# Designing a minibinder against 1-deoxy-D-xylulose-5-phosphate synthase

Our target was bacterial 1-deoxy-D-xylulose-5-phosphate synthase, represented by this sequence: MPSKSSTQSRIIWIECKGDDGIVGPARIGRVTFSKSGKSLYYRGDRFVTLAGQGFKSNYMRVGTHEHYWISRCRKDGRDALYNTDIVIDDEVQEEYWTEIRKKAENVNISCFQATGKTTR

The starting minibinder was: DEPPYDDDFINGVPIKTITSASVERITPDGDTFYNVYARTSDGDRYVMMMDEDEVRYFLRKLAAQ

Here is the predicted structure of the unmutated complex.
């Protein structure tokens, strides 16, 4: 039964997109992708791909019309589309700093601010 | 020229399963981004917005396989 391996879980960047840009802080958390990659699960919610239909968004939370930008966490930390505060979920905080950012001195940082890739 | 990621995935999709891709340069609100349209071997479609570093990394990985 090889399909039950633990390899589908990833530390992921999550931005909720409102009408005027990001809503609330972005989050870094542990996400499980479905086998096809078209669905993902985060903190008990299911998200499905927008399959290219979103405006600067790639997933929708199932049962709602909330759109999200959900993407891989970069080694350099330049994940934000818009200027935002970031909250790191407790269960991934140490792993994010040590394994993705390679900045073990930061392991106690649970939130920070990021400059977005766009000016608007 | 450090790559932005250490893995060979687009979110949950292994790059090795991607059979074709096209790149569209876009300038939303005057900022330059790239929409990458990719298809997997089973016909699935993905669209990702990337900056220039990311699209160069992606295209290098795709060409190497």
């Amino acid at each position: 039964m090889p399909s039950k391996s633990s390899t589908q879980s990833r530390i992921i960047w999550i931005e909720c997109k409102g009408d005027d840009g990001i809503v609330g802080p972005a989050r870094i958390g542990r996400v499980t992708f479905s086998k096809s990659g078209k669905s993902l699960y985060y903190r008990g919610d299911r998200f499905v791909t927008l399959a290219g239909q979103g405006f600067k968004s790639n997933y929708m939370r199932v049962g709602t019309h909330e759109h999200y930008w959900i993407s891989r966490c970069r080694k350099d930390g330049r994940d934000a589309l818009y200027n935002t505060d970031i909250v790191i979920d407790d269960e991934v905080q140490e792993e994010y700093w040590t394994e993705i950012r390679k900045k073990a001195e930061n392991v106690n940082i649970s939130c920070f601010q990021a400059t977005g890739k766009t000016t608007r | 020229d450090e790559p932005p990621y250490d893995d060979d995935f687009i979110n949950g999709v292994p790059i090795k399963t991607i059979t074709s891709a096209s790149v569209e340069r876009i300038t939303p609100d005057g900022d330059t981004f790239y929409n990458v349209y990719a298809r997997t071997s089973d016909g699935d479609r993905y669209v990702m917005m990337m900056d220039e570093d990311e699209v160069r990394y992606f295209l290098r990985k795709l060409a190497a396989q």

Every structure and binding outcome here came from prediction, and nothing was measured in an assay.

## The N-terminal loop and the sheet

We began with D6Q/F33Q, for which the model predicted impaired binding. Binder D6 had formed a salt bridge with target K75, whereas glutamine hydrogen-bonded to the backbone of target E99. Binder F33 had rested against target L81 and T118, and its replacement found no lasting partner. Either loss could have mattered, and the starting design remained the baseline.

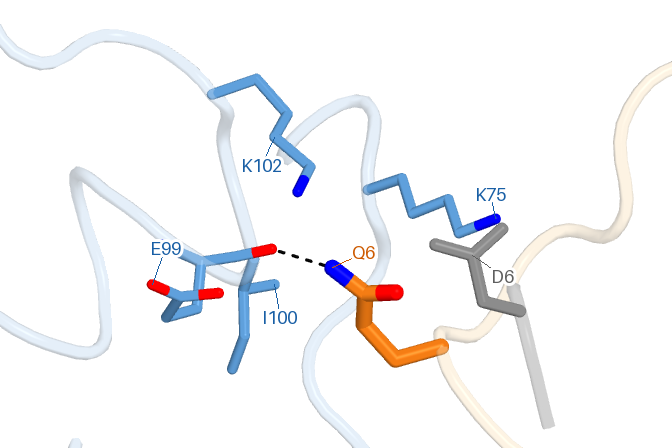
D6Q is shown near target K75, E99, I100 and K102, with the old side chain gray, the new one orange and target residues blue. The close-ups each come from a single predicted structure, whose polar contacts are dashed; only those that persist from model to model count as bonds in the text.

With N11L, binding was expected to increase. The asparagine had touched only target F33, but leucine also reached target Y59, I70, S71 and R72. That patch is rich in aromatic and aliphatic carbon, so it probably suited a hydrophobic side chain better than a small amide. This design became the baseline.

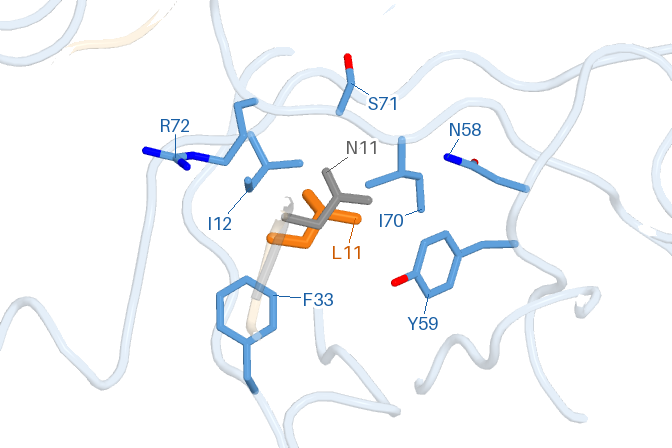
N11L is shown with target F33, Y59, I70, S71 and R72.

The predicted outcome for D7P/Y46I was a loss. Proline gave up the salt bridges from binder D7 to target R10 and R72. Isoleucine only grazed target S36 and K38, where tyrosine had hydrogen-bonded to the serine's backbone and leaned on the lysine. The binder's N-terminus also let go of target K75. We could not divide the blame between the substitutions, and neither was kept.

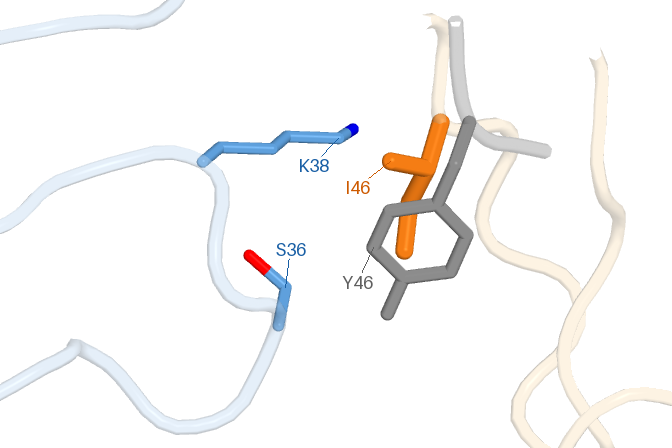
Y46I is shown with target S36 and K38.

The R45I variant was predicted to keep roughly the baseline's affinity. Binder R45 had hydrogen-bonded to target K38 through its backbone, and isoleucine barely reached that residue. Contacts elsewhere came and went, and the arginine side chain seemed to contribute little. The baseline stayed.

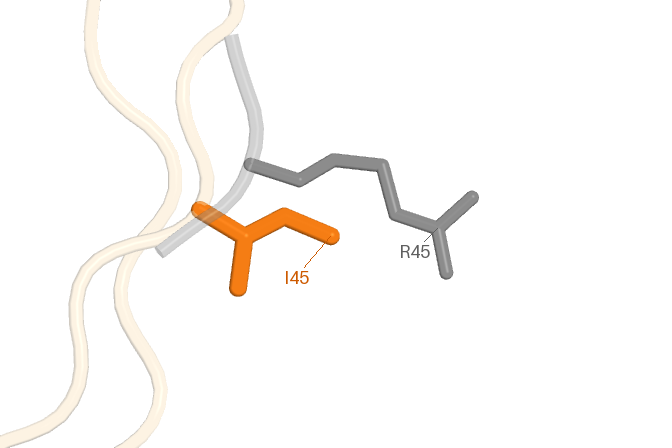
R45I is shown, with no target residue near enough to draw.

Introduced into the binder, Y5L was a setback for predicted binding. The tyrosine had lain across target R72, C73 and R74, while leucine engaged only R72, adding a backbone hydrogen bond. Nearby, binder P3 and D6 lost their polar links to target K75. A broad ring probably covered this arginine-rich stretch better than a shorter, branched chain, and tyrosine stayed.

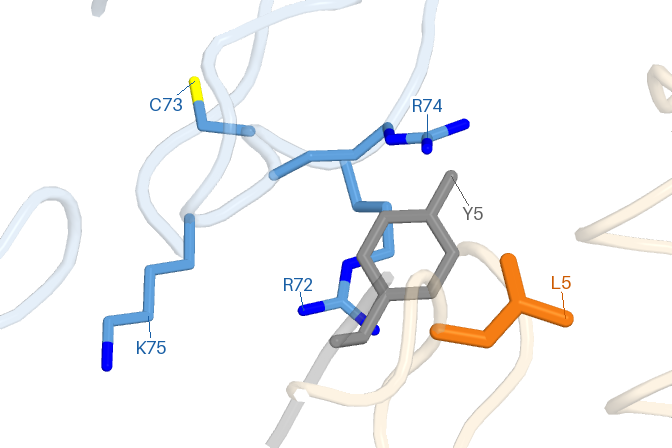
Y5L is shown with target R72, C73, R74 and K75.

Swapped into the baseline, I10Y/R45E greatly boosted predicted binding. Binder I10 had lacked a consistent partner, and tyrosine now brushed target N58 and R72. Position 45 kept its backbone hydrogen bond to target K38, and binder E54 gained a salt bridge to target R72. These modest changes hardly explained so large a gain, although trading a positive charge for a negative one may have suited this basic surface. We carried both substitutions forward.

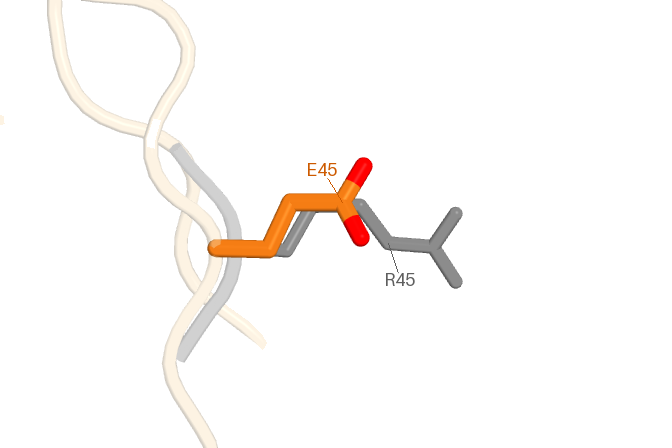
R45E is shown, with no target residue close enough to appear.

## The middle loop and the third strand

For D29N/V47M, the model predicted severely impaired binding. Binder D29 had sat against target F55 and R120, but asparagine only skimmed target K56, T119 and R120. At position 47, the contact moved from target A51 to G52, and binder L11 lost its hold on target R10 and I12. The missing charge or the longer side chain may have shifted the binder, and we dropped the pair.

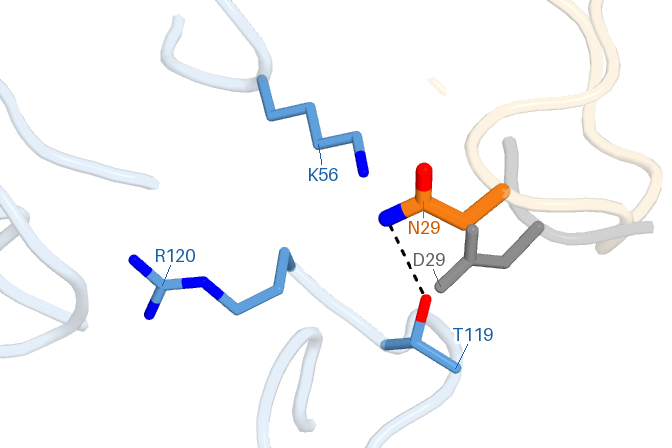
D29N is shown with target K56, T119 and R120, with the old binder overlaid on the new pose.

With D44E, binding was expected to stay about level. The aspartate had been at the fringe of target S36 and K38, and the longer glutamate formed a salt bridge with the lysine. An exposed ion pair competes with water, which may be why this one bought so little. We kept D44.

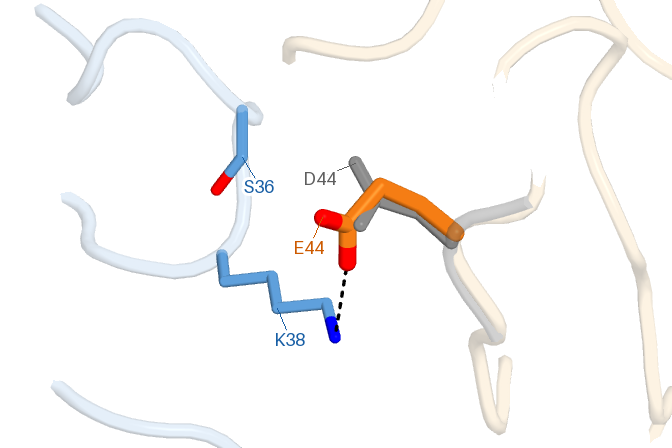
D44E is shown with target S36 and K38.

## The binder's loop beside target R10 and R72

The computed outcome for F9Y was a large loss. Tyrosine preserved the contact with target R10 and the backbone hydrogen bond to target R72, but no longer touched target Q8. Binder L11 also lost target I12, and binder D31 rearranged its contacts. These shifts did not clearly explain why one hydroxyl cost so much. Phenylalanine stayed.

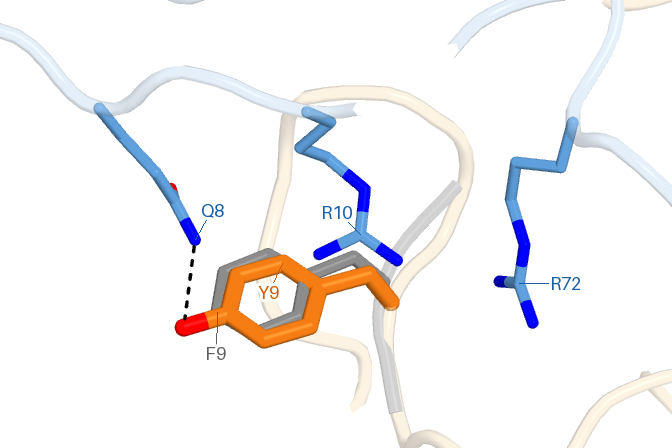
F9Y is shown with target Q8, R10 and R72.

The D7Q variant was predicted to lose affinity. Binder D7 had formed salt bridges with target R10 and R72, whereas neutral glutamine made only glancing contact with target R72, C73 and I100. With no other substitution present, this suggested that the aspartate's pairing with the arginines mattered, so we retained it.

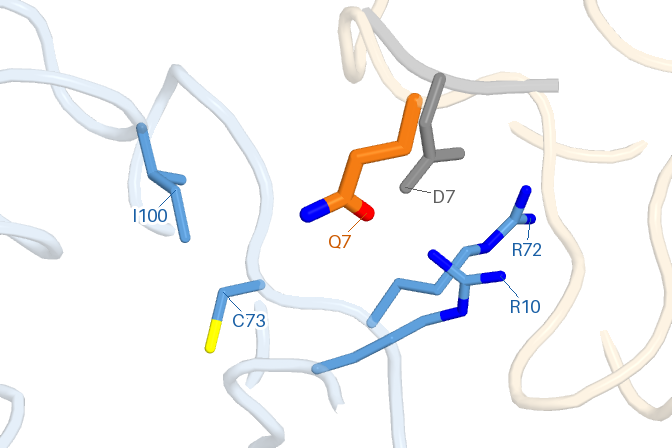
D7Q is shown with target R10, R72, C73 and I100.

## The third strand and the N-terminal loop together

In our binder, E45L was a setback for modelled binding. The backbone hydrogen bond to target K38 faded to a faint contact, and salt bridges disappeared between binder D7 and target R10 and between binder E54 and target R72. Isoleucine had been about as good as arginine here, so the advantage seemed to belong to glutamate, perhaps through its charge acting at a distance. It stayed.

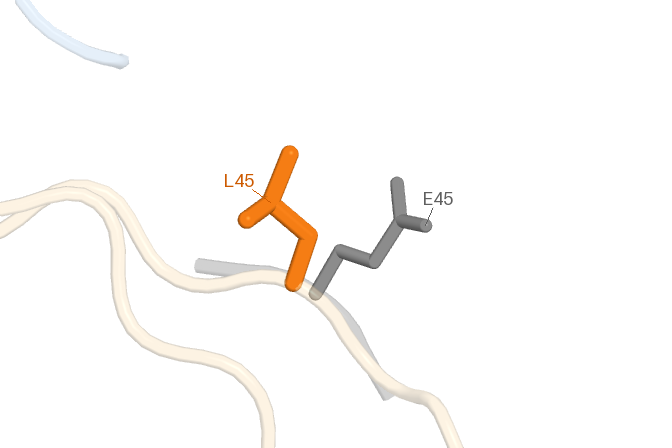
E45L is shown, with no target residue within drawing range.

Placed in the baseline, Y5E/L11E badly impaired predicted binding. The model could no longer position the binder with confidence, so there were no new contacts to read. Gone were the ring that had covered target R72 to R74 and the leucine that had nestled among target I12, F33, Y59 and S71. Acidic groups were apparently no substitute for that packing, even on a basic target, and we discarded the pair.

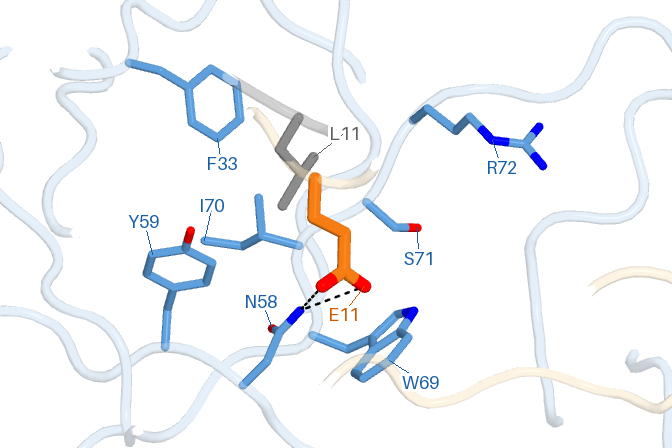
L11E is shown with target F33, Y59, I70, S71 and R72.

For M49H, the model predicted much weaker binding. Methionine had fitted against target G52, S57 and W69. Histidine kept W69 and picked up target N58 but lost the others, and binder E54 lost its salt bridge to target R72. A flexible, nonpolar chain probably followed this surface better than a rigid, polar ring. We kept methionine.

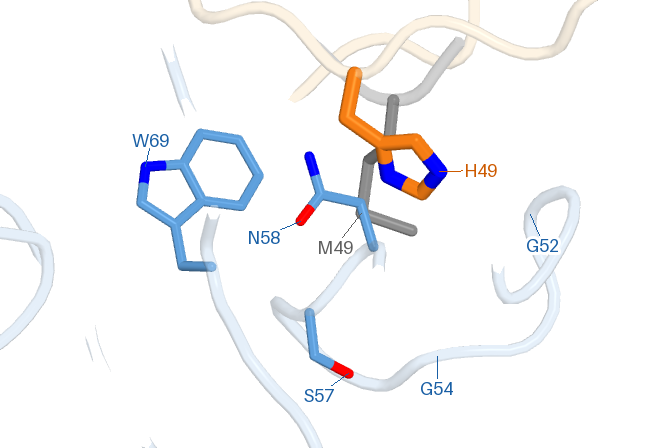
M49H is shown with target G52, S57, N58 and W69.

With P3D/D51A, binding was expected to increase. Binder position 3 lost its backbone hydrogen bond to target K75, and position 51 traded a salt bridge with target K117 for light contact with K117 and W69. Meanwhile, binder Y5 gained a hydrogen bond to target R74, and binder P4 and Y10 settled against target R74 and R72, respectively. The benefit may have come from a reseated loop, though neither substitution could be credited alone. This became the baseline.

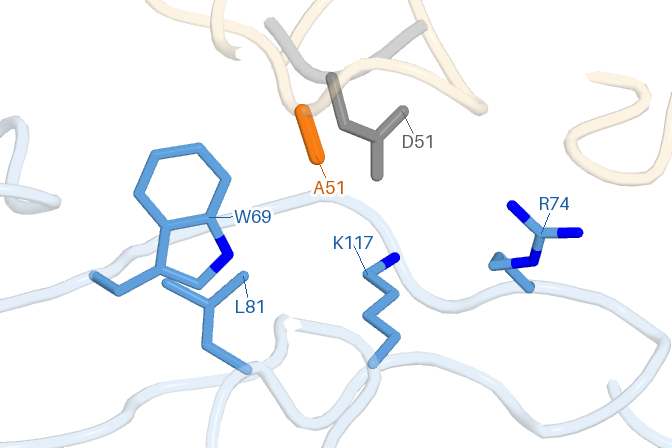
D51A is shown with target W69, R74, L81 and K117.

## The binder's loop along target Y59 and R72 to K75

The predicted outcome for L11F was a loss. Leucine had touched target I12, F33, Y59 and S71 and made a backbone hydrogen bond to target R10, while phenylalanine kept only Y59. Since leucine had also beaten asparagine, the site seemed to want a hydrophobic group of moderate size, with the ring too bulky or too flat. Leucine stayed.

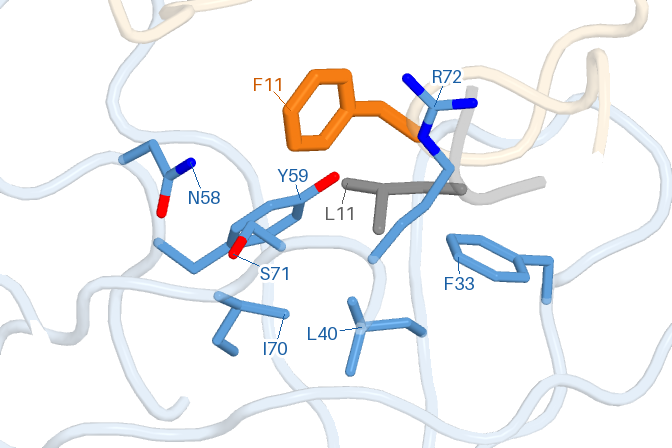
L11F is shown with target F33, Y59, I70, S71 and R72.

The Y10I variant was predicted to lose a great deal of affinity. Tyrosine had rested against target R72, and isoleucine made no persistent contact. The salt bridge from binder E54 to that arginine vanished too. This reversal isolated one half of I10Y/R45E and showed that the tyrosine mattered, plausibly because its ring held R72 in place. We retained it.

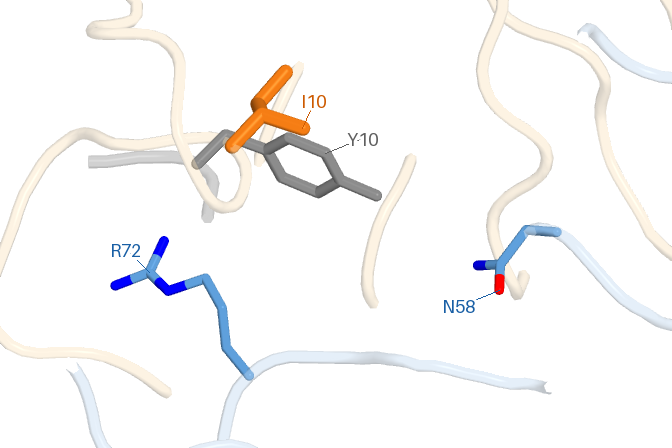
Y10I is shown with target N58 and R72.

Introduced together, Y5I/L11F were a major setback for predicted binding. Isoleucine left target R72 and R74 and merely brushed target I100, while phenylalanine left the patch around target Y59 and grazed G37. Such distant new neighbors suggested that the binder had shifted substantially. The loss looked larger than for L11F alone, consistent with binder Y5 acting as an anchor. Neither substitution was kept.

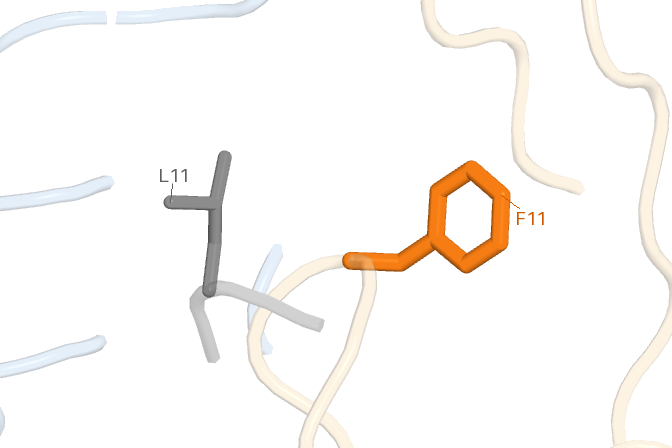
L11F is shown with the old binder overlaid on the new pose and no target residue near enough to draw.

Swapped into the baseline, P4A/D7E impaired predicted binding. Alanine preserved proline's contact with target R74 and its backbone hydrogen bond with target K75. Glutamate kept the charge at position 7 but lost the salt bridge to target R10, making a backbone hydrogen bond to target R72 instead. Binder Y5 and Y10 also loosened their grip. A floppier loop or an overlong acid could have been responsible, and the baseline stood.

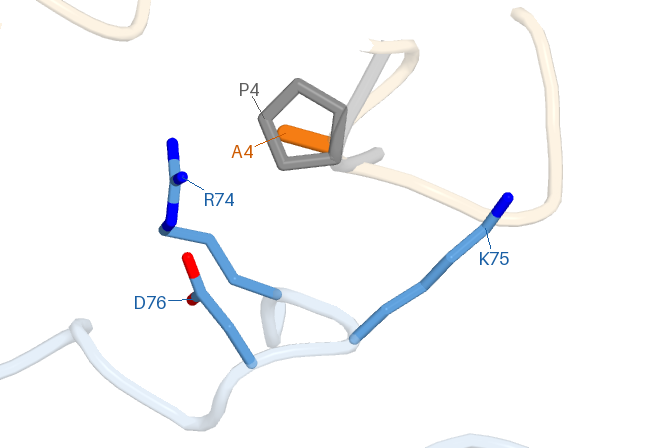
P4A is shown with target R74, K75 and D76.

## The surface around target K56 and W69

For D31L/M49F, the model predicted sharply impaired binding. Binder D31 had formed a salt bridge with target K56 and hydrogen bonds with target T119, but leucine could only touch target T118. Phenylalanine at position 49 kept target W69 and exchanged G52 for K56. Losing the polar network was a plausible cause, as was again replacing methionine with a rigid ring. We dropped both.

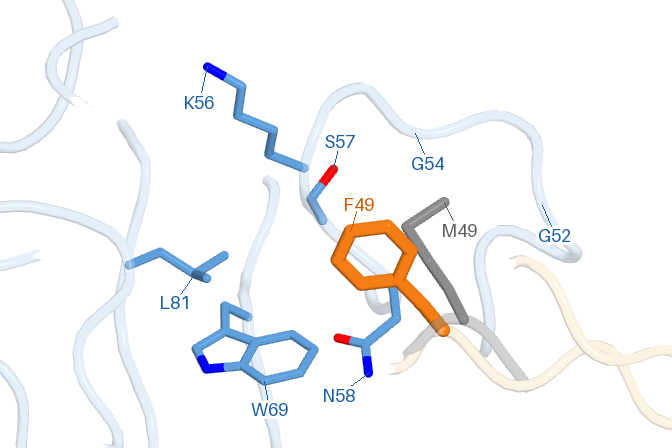
M49F is shown with target G52, K56, W69 and L81.

## The whole interface

The best design carried P3D/I10Y/N11L/R45E/D51A. It had a confidently modelled interface and was predicted to bind far better than the starting design.

Its sequence was: DEDPYDDDFYLGVPIKTITSASVERITPDGDTFYNVYARTSDGDEYVMMMAEDEVRYFLRKLAAQ

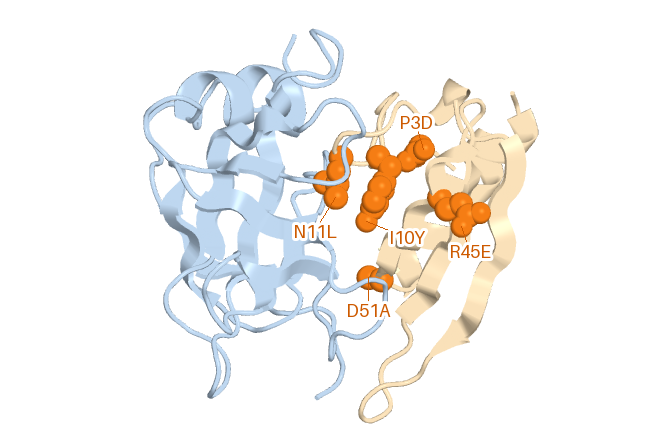
The final complex is shown with the target pale blue, the binder pale orange and side chains that differ from the start as orange spheres.

So what did this target want? The predictions favored a binder loop with well-fitted anchors: leucine at position 11 against target I12, F33 and Y59, tyrosines at 5 and 10 against target R74 and R72, and phenylalanine at 9 beside target R10. On the binder's sheet, they favored flexible methionine at 49 against target W69.

Around these anchors, the predictions favored acidic binder residues, notably aspartate at 7 near target R10 and glutamate at 45. Binder D29 and D31 near target R120 and K56, F33 against target L81, and Y46 beside target K38 also looked worth keeping, although they were only changed in pairs.

The predictions argued against shrinking the tyrosines, adding a hydroxyl at binder position 9, putting rings at 11 or 49, or replacing anchors with charges. Nor did they reward every salt bridge: adding one at binder position 44 made little difference, and the best design had given one up at 51.